# Designing a minibinder for a Bradyrhizobium DUF2267 domain-containing protein

Target sequence: MTGKKPVELLAPHARANPTLESAEAEAMFRKFMSGEFSYDEISNRPDSPAYASAEVLATILPLMIDEWLARDDMENFLIYPMLAAVDPEEEGRNWKAERTQELTKLVDHEAVEKILKLVAAARVDPPIPMDELDRIAAFWNSKLGSRGSPA

Starting minibinder: SEEENMDPVVGEYVGKLRKTLESKIRRARKAANKAAALEDIREFKERARKYLEQKGLNEIVKEFEGMTVN

A model of the two together, with the target as the first chain:
Amino acid sequence: MTGKKPVELLAPHARANPTLESAEAEAMFRKFMSGEFSYDEISNRPDSPAYASAEVLATILPLMIDEWLARDDMENFLIYPMLAAVDPEEEGRNWKAERTQELTKLVDHEAVEKILKLVAAARVDPPIPMDELDRIAAFWNSKLGSRGSPA
Amino acid sequence: SEEENMDPVVGEYVGKLRKTLESKIRRARKAANKAAALEDIREFKERARKYLEQKGLNEIVKEFEGMTVN
Repeated sequence: MTGKKPVELLAPHARANPTLESAEAEAMFRKFMSGEFSYDEISNRPDSPAYASAEVLATILPLMIDEWLARDDMENFLIYPMLAAVDPEEEGRNWKAERTQELTKLVDHEAVEKILKLVAAARVDPPIPMDELDRIAAFWNSKLGSRGSPA
Repeated sequence: SEEENMDPVVGEYVGKLRKTLESKIRRARKAANKAAALEDIREFKERARKYLEQKGLNEIVKEFEGMTVN
């Protein structure tokens, strides 16, 4: 497809500093983007979503959430990068805020609903502070366009 | 130290695991069913140990092993 822009697999920080870990993550993401998503494979590399581009996250985050919820997989360490990917104020790095903003442009309403379900499920045994879960929920609720308040 | 020299992605991930373990320990101190809370901590530590050993972070394995309810 000559008019199609190649999909970036890695976040800018990972592209700037290639490592064996980011190369392995990139190979896995390439496979996932071709339609071969594997929850078990990414569960074995639970830090790997931190290397992912917004485009990769837009594809795999709904899939990870579906599996996490379906399995009631509260002990799966993937919860950390999943919540980090959707947190508009994750501290310390400009690229995270940019990636989250790009993600809002790439996901549909169904994916936003899944993100909110993930946050709700996480409140049962919170892996991060409740105020962080609250800000994530508020941010993504605003993306549904459901509001009763005037500007 | 191991933490000062590790990949920032890995370091941040370790930090989140540490915070979760601290939270589980605090909840276990207050738990009505303390045996279940202690088993939860044991299982979490085992999963964390496997990850940390895979990354070669043996000092952090020892740190997590020393984090107890008492």

All structures and outcomes here are computed predictions, plausible but untested by experiment.

## K55E

Binder K55, in helix 2, forms a salt bridge with target D47. What does reversing its charge do?

Result: The design is expected to be a weaker binder than the start. Glutamate sits near target E21 and D47, probably turning attraction into repulsion.

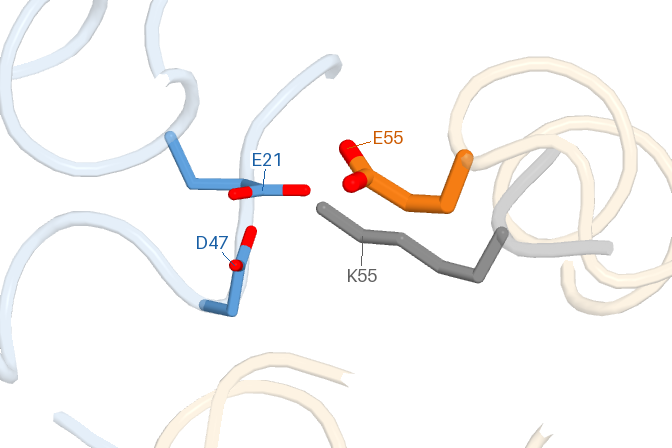
K55E beside target E21 and D47, with the old side chain gray, the new one orange and target residues blue. Only one of the repeated predictions is pictured each time, with dashes for its possible hydrogen bonds; a bond that most other predictions lack is treated as absent in the text.

## D40Y

Binder D40, in helix 2, lies near the target's similarly charged E75 and D125. How does tyrosine fare?

Result: Predicted binding is about the same, so D40 stays. Tyrosine removes the like charge but finds no steady contact.

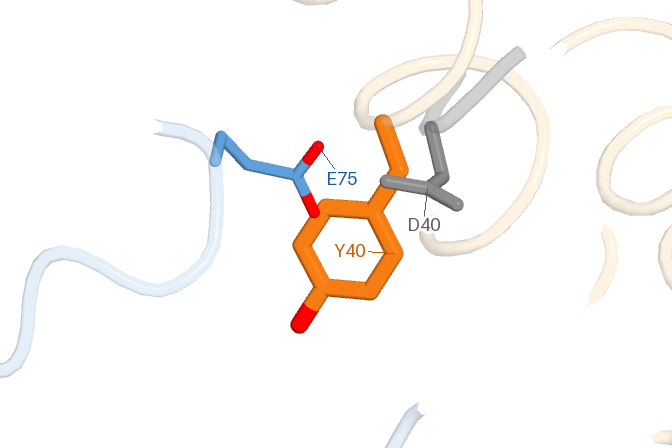
D40Y with target E75.

## D7E/F44I

Binder loop residue D7 hydrogen-bonds to target Y51 near E21, while F44 in helix 2 touches target F77. What if both change?

Result: A weaker binder is expected. E7 keeps the hydrogen bond and I44 still meets F77, but binder R47 loses target E75. Either substitution could be responsible.

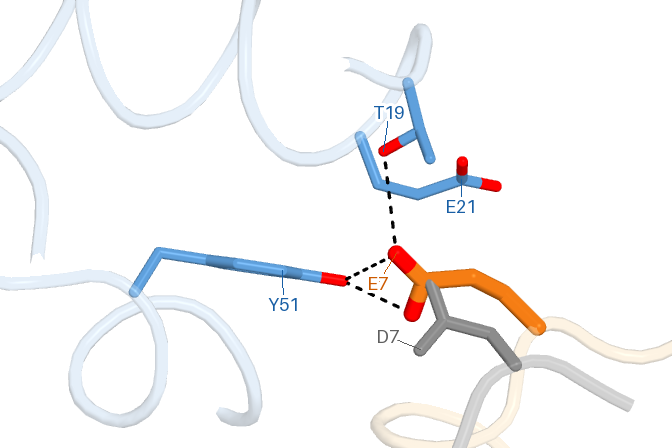
D7E with target T19, E21 and Y51.

## R47K

Binder R47, in helix 2, touches target E75 and F77 and hydrogen-bonds to E75's backbone. What happens with lysine?

Result: The design is expected to bind about as well, and R47 stays. Lysine preserves the positive charge and the same contacts, which likely explains the tie.

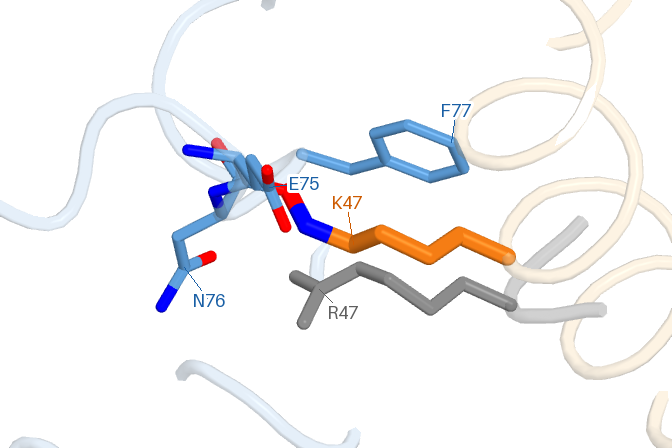
R47K with target E75, N76 and F77.

## V9L/T20K

In binder helix 1, V9 touches target A50 and Y51, and T20 hydrogen-bonds to target Y80. What do longer side chains do?

Result: This design is expected to be a stronger binder and becomes the running best. L9 additionally reaches target W95. K20 lies against target Y80 and P127, pairs with D125 and hydrogen-bonds to P126's backbone. Both hydrophobic burial and charge pairing may contribute.

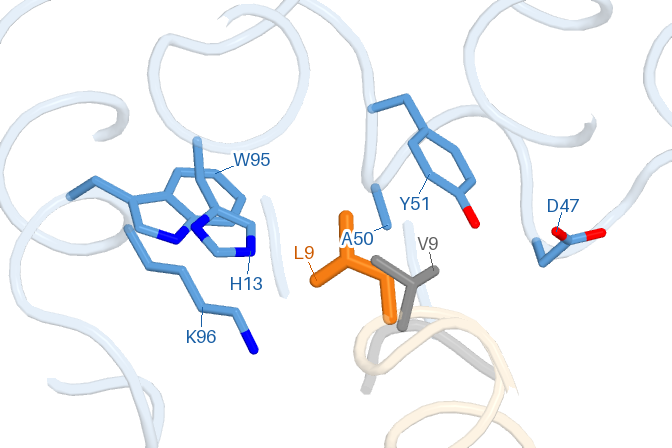
V9L with target A50, Y51, W95 and their neighbors.

## Y51R

The binder's own Y51, in helix 2, rests against target P46 and D47. How does arginine compare?

Result: No clear change in binding is predicted, so tyrosine stays. Arginine touches target N44, P46 and F77 and hydrogen-bonds to S43's backbone, but losses elsewhere may offset this.

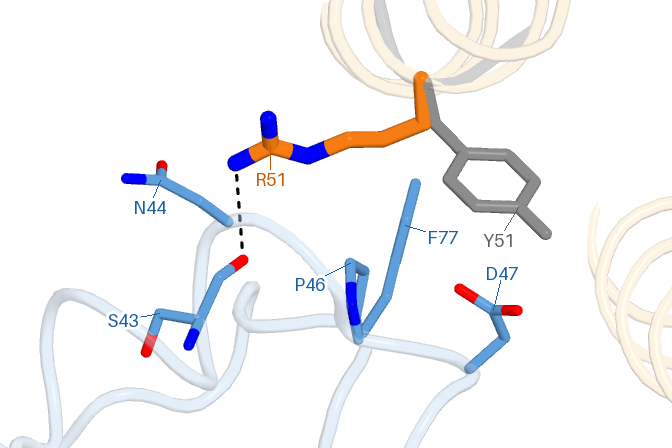
Y51R with target S43, N44, P46, D47 and F77.

## K20L/A48V

Binder K20 engages target Y80, D125, P126 and P127, while A48 in helix 2 touches target F77. What if both become more hydrophobic?

Result: The expectation is a much weaker binder. L20 only grazes Y80 and P127, while V48 still meets F77. Losing lysine's salt bridge and hydrogen bond is a plausible cause, though valine may share the blame.

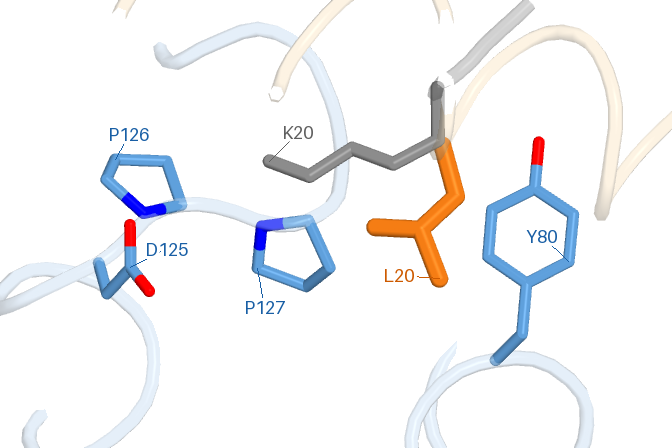
K20L with target Y80, D125, P126 and P127.

## L9V/Y51F

Binder L9 touches target A50, Y51 and W95, and binder Y51 meets target P46 and D47. What comes of trimming both?

Result: The design is expected to be a weaker binder than the running best. F51 keeps tyrosine's contacts, whereas V9 loses A50 and W95. That suggests valine is too short, although neither substitution is tested alone.

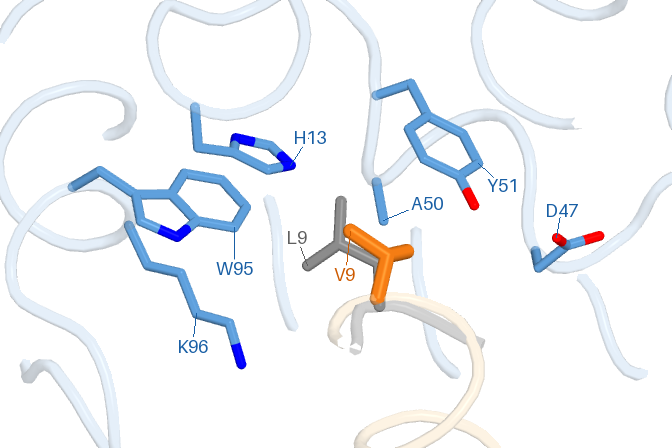
L9V with target A50, Y51, W95 and nearby residues.

## F44Y

Binder F44 leans on target F77. Does adding a hydroxyl matter?

Result: A comparable binder is expected, and F44 stays. The ring still meets F77, and the hydroxyl appears to add little.

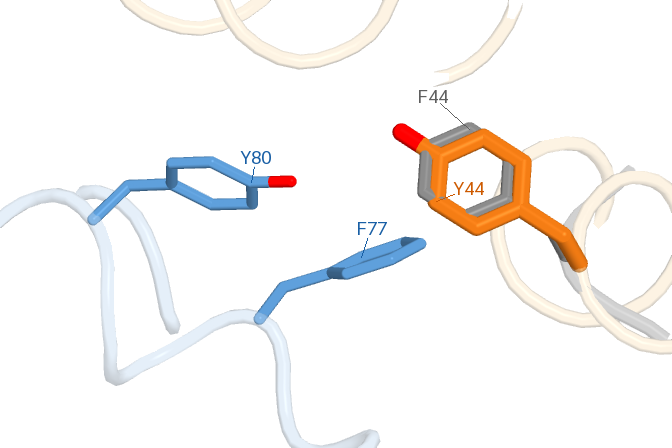
F44Y with target F77 and Y80.

## E12K

Binder E12, in helix 1, forms a salt bridge with target K96. What does lysine do here?

Result: This design is expected to be a far weaker binder. K12 puts a positive charge beside K96, so repulsion likely replaces the salt bridge.

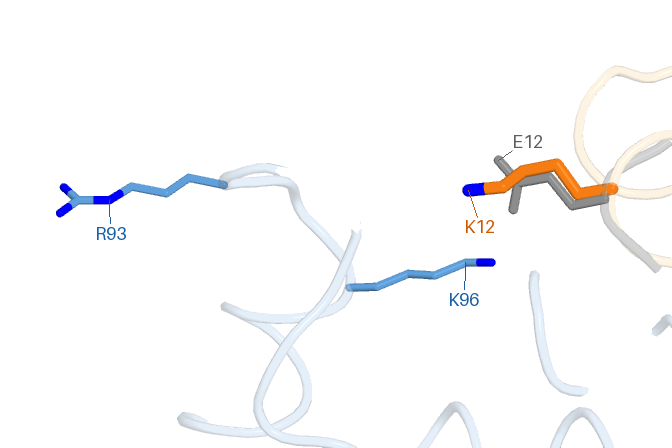
E12K with target R93 and K96.

## D7R

In the running best, binder D7 hydrogen-bonds to target T19 and Y51 and touches E21. How does arginine fare in this loop?

Result: The prediction is a weaker binder. Arginine forms a salt bridge with E21 but gives up the hydrogen bonds, which seem to matter more.

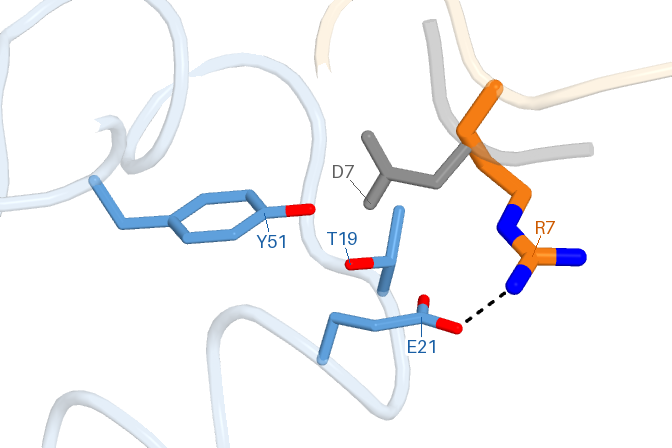
D7R with target T19, E21 and Y51.

## L17M

Binder L17, in helix 1, nestles against target F77 and Y80. What if methionine replaces it?

Result: A much weaker binder is expected. M17 touches only F77, and binder K20 slips off target Y80 and P127. A flexible, unbranched chain may support this patch poorly, though the contacts do not fully explain so large a drop.

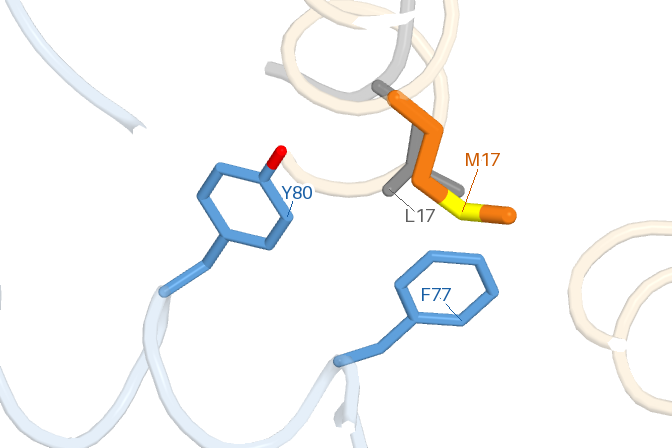
L17M with target F77 and Y80.

## A48L

Binder A48 touches target F77. What does a bulkier side chain do?

Result: Predicted binding is essentially unchanged, so alanine stays. Leucine reaches only the same F77, while binder R47 loses its polar bonds to target E75. The extra bulk apparently brings no net benefit.

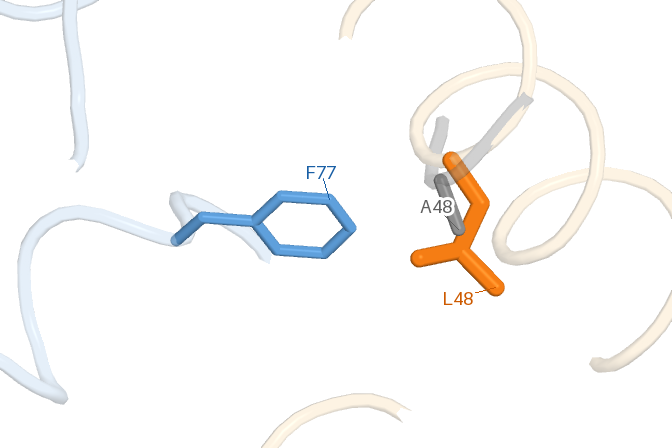
A48L with target F77.

## K16W

Binder K16, in helix 1, lies along target Y80 and forms a salt bridge with E90. How does tryptophan compare?

Result: A stronger binder is expected, and K16W joins V9L/T20K in the running best. Tryptophan contacts target I79, Y80 and P127 and hydrogen-bonds to P127's backbone. Covering this nonpolar surface with a broad ring probably outweighs the lost salt bridge.

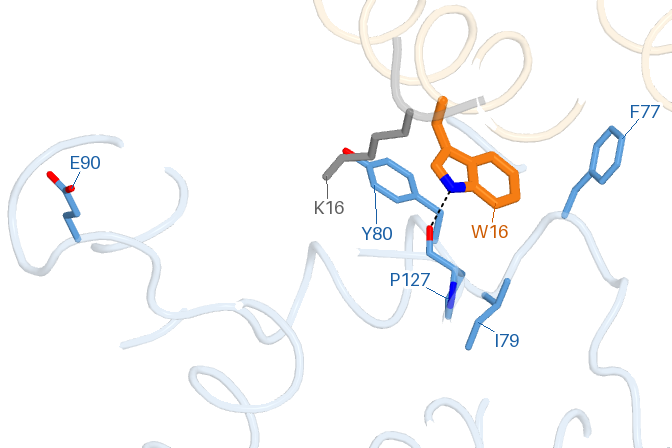
K16W with target F77, I79, Y80, E90 and P127.

## Y13M

Binder Y13, in helix 1, touches target P46, D47, F77, Y80 and P81 and hydrogen-bonds to F77's backbone. What happens with methionine?

Result: The design is expected to be a stronger binder, so Y13M is carried forward. Methionine touches the same residues without the hydrogen bond. Binder W16 shifts onto target P81 and A84, and binder L17 regains Y80, suggesting that the slimmer chain lets its neighbors settle.

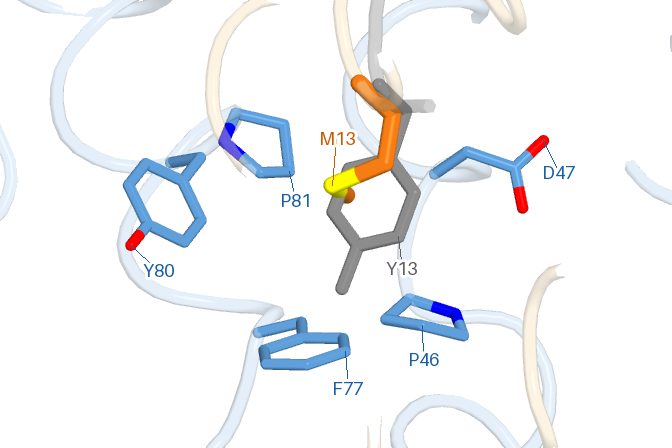
Y13M with target P46, D47, F77, Y80 and P81.

## R47H/Y51K

Binder R47 now forms a salt bridge with target E75, binder Y51 meets target P46 and D47, and both touch F77. What follows from replacing them together?

Result: This is expected to be a far weaker binder. It cannot be placed reliably on the target, so its contacts are unknown and neither substitution can be singled out.

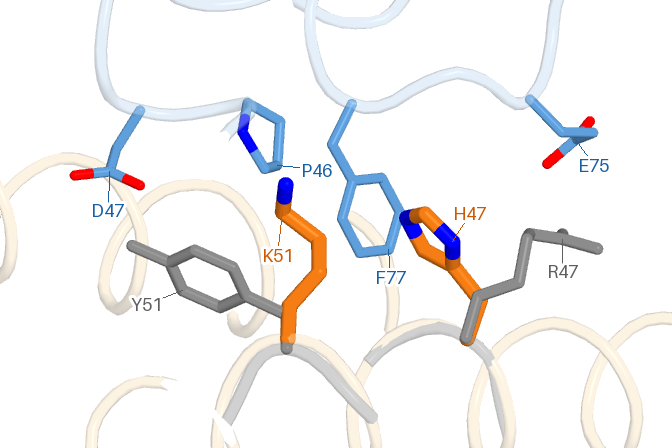
R47H/Y51K laid onto the earlier design's pose, with target P46, D47, E75 and F77.

## L17I/F44Y

Binder L17 touches target F77 and Y80, and binder F44 also meets F77. How do their close chemical relatives fare?

Result: Binding is predicted to stay level, and neither substitution is kept. I17 loses Y80, while Y44 hydrogen-bonds to it and reaches target E75. Binder R47 loses its salt bridge, so gains and losses may cancel.

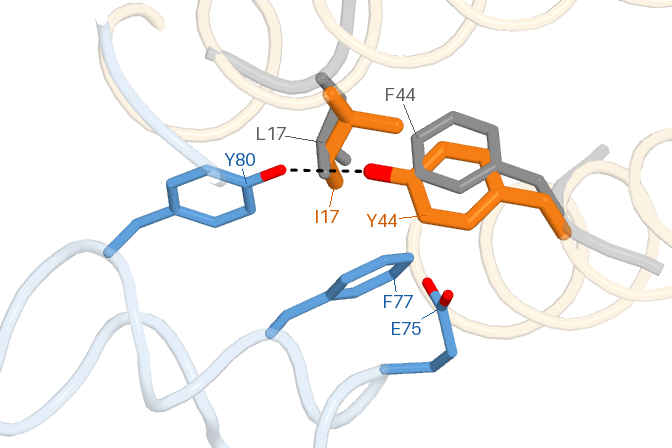
L17I/F44Y with target E75, F77 and Y80.

## L17I

What if only binder L17, against target F77 and Y80, becomes isoleucine?

Result: The design is expected to bind much like the running best, and leucine stays. Like methionine, isoleucine touches only F77, so side-chain shape may matter more here than contact with Y80.

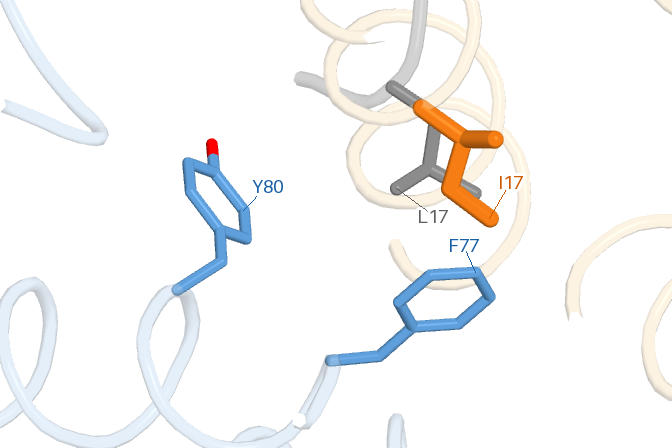
L17I with target F77 and Y80.

## V9L/Y13M/K16W/T20K

The best design overall combines these substitutions and is expected to be a much stronger binder than the start, with a confidently modelled interface.

Final sequence: SEEENMDPLVGEMVGWLRKKLESKIRRARKAANKAAALEDIREFKERARKYLEQKGLNEIVKEFEGMTVN

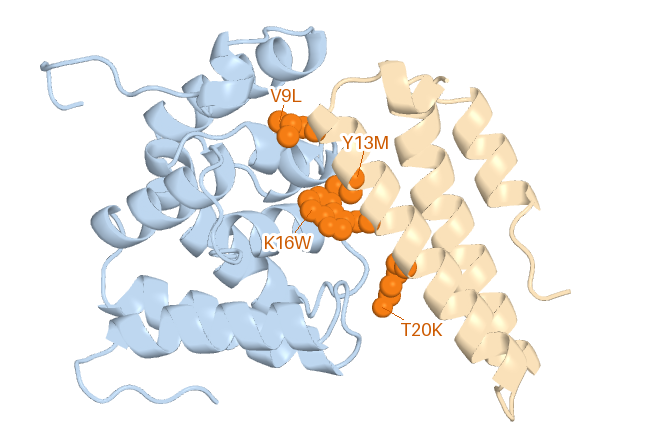
The final complex, with the target pale blue, the binder pale orange and side chains that differ from the start as orange spheres.

## What does this target want from a binder?

The predictions favor a hydrophobic face on binder helix 1: leucine at 9 reaching target W95, then flexible methionine at 13, broad tryptophan at 16 and branched leucine or isoleucine at 17 around target F77, Y80 and P81. From helix 2, binder F44, R47, A48 and Y51 also surround F77.

Around this core, they favor matched polar partners: binder D7 with target T19 and Y51, binder E12 with target K96, binder K20 with target D125, and binder K55 with target E21 and D47. The evidence for L9 and K20 comes only from paired substitutions.

D40Y, F44Y, R47K, A48L and Y51R are each tolerated without predicted gain. The predictions argue against charge reversals at binder positions 7, 12 and 55, methionine at 17, and the combinations D7E/F44I, L9V/Y51F, K20L/A48V and R47H/Y51K.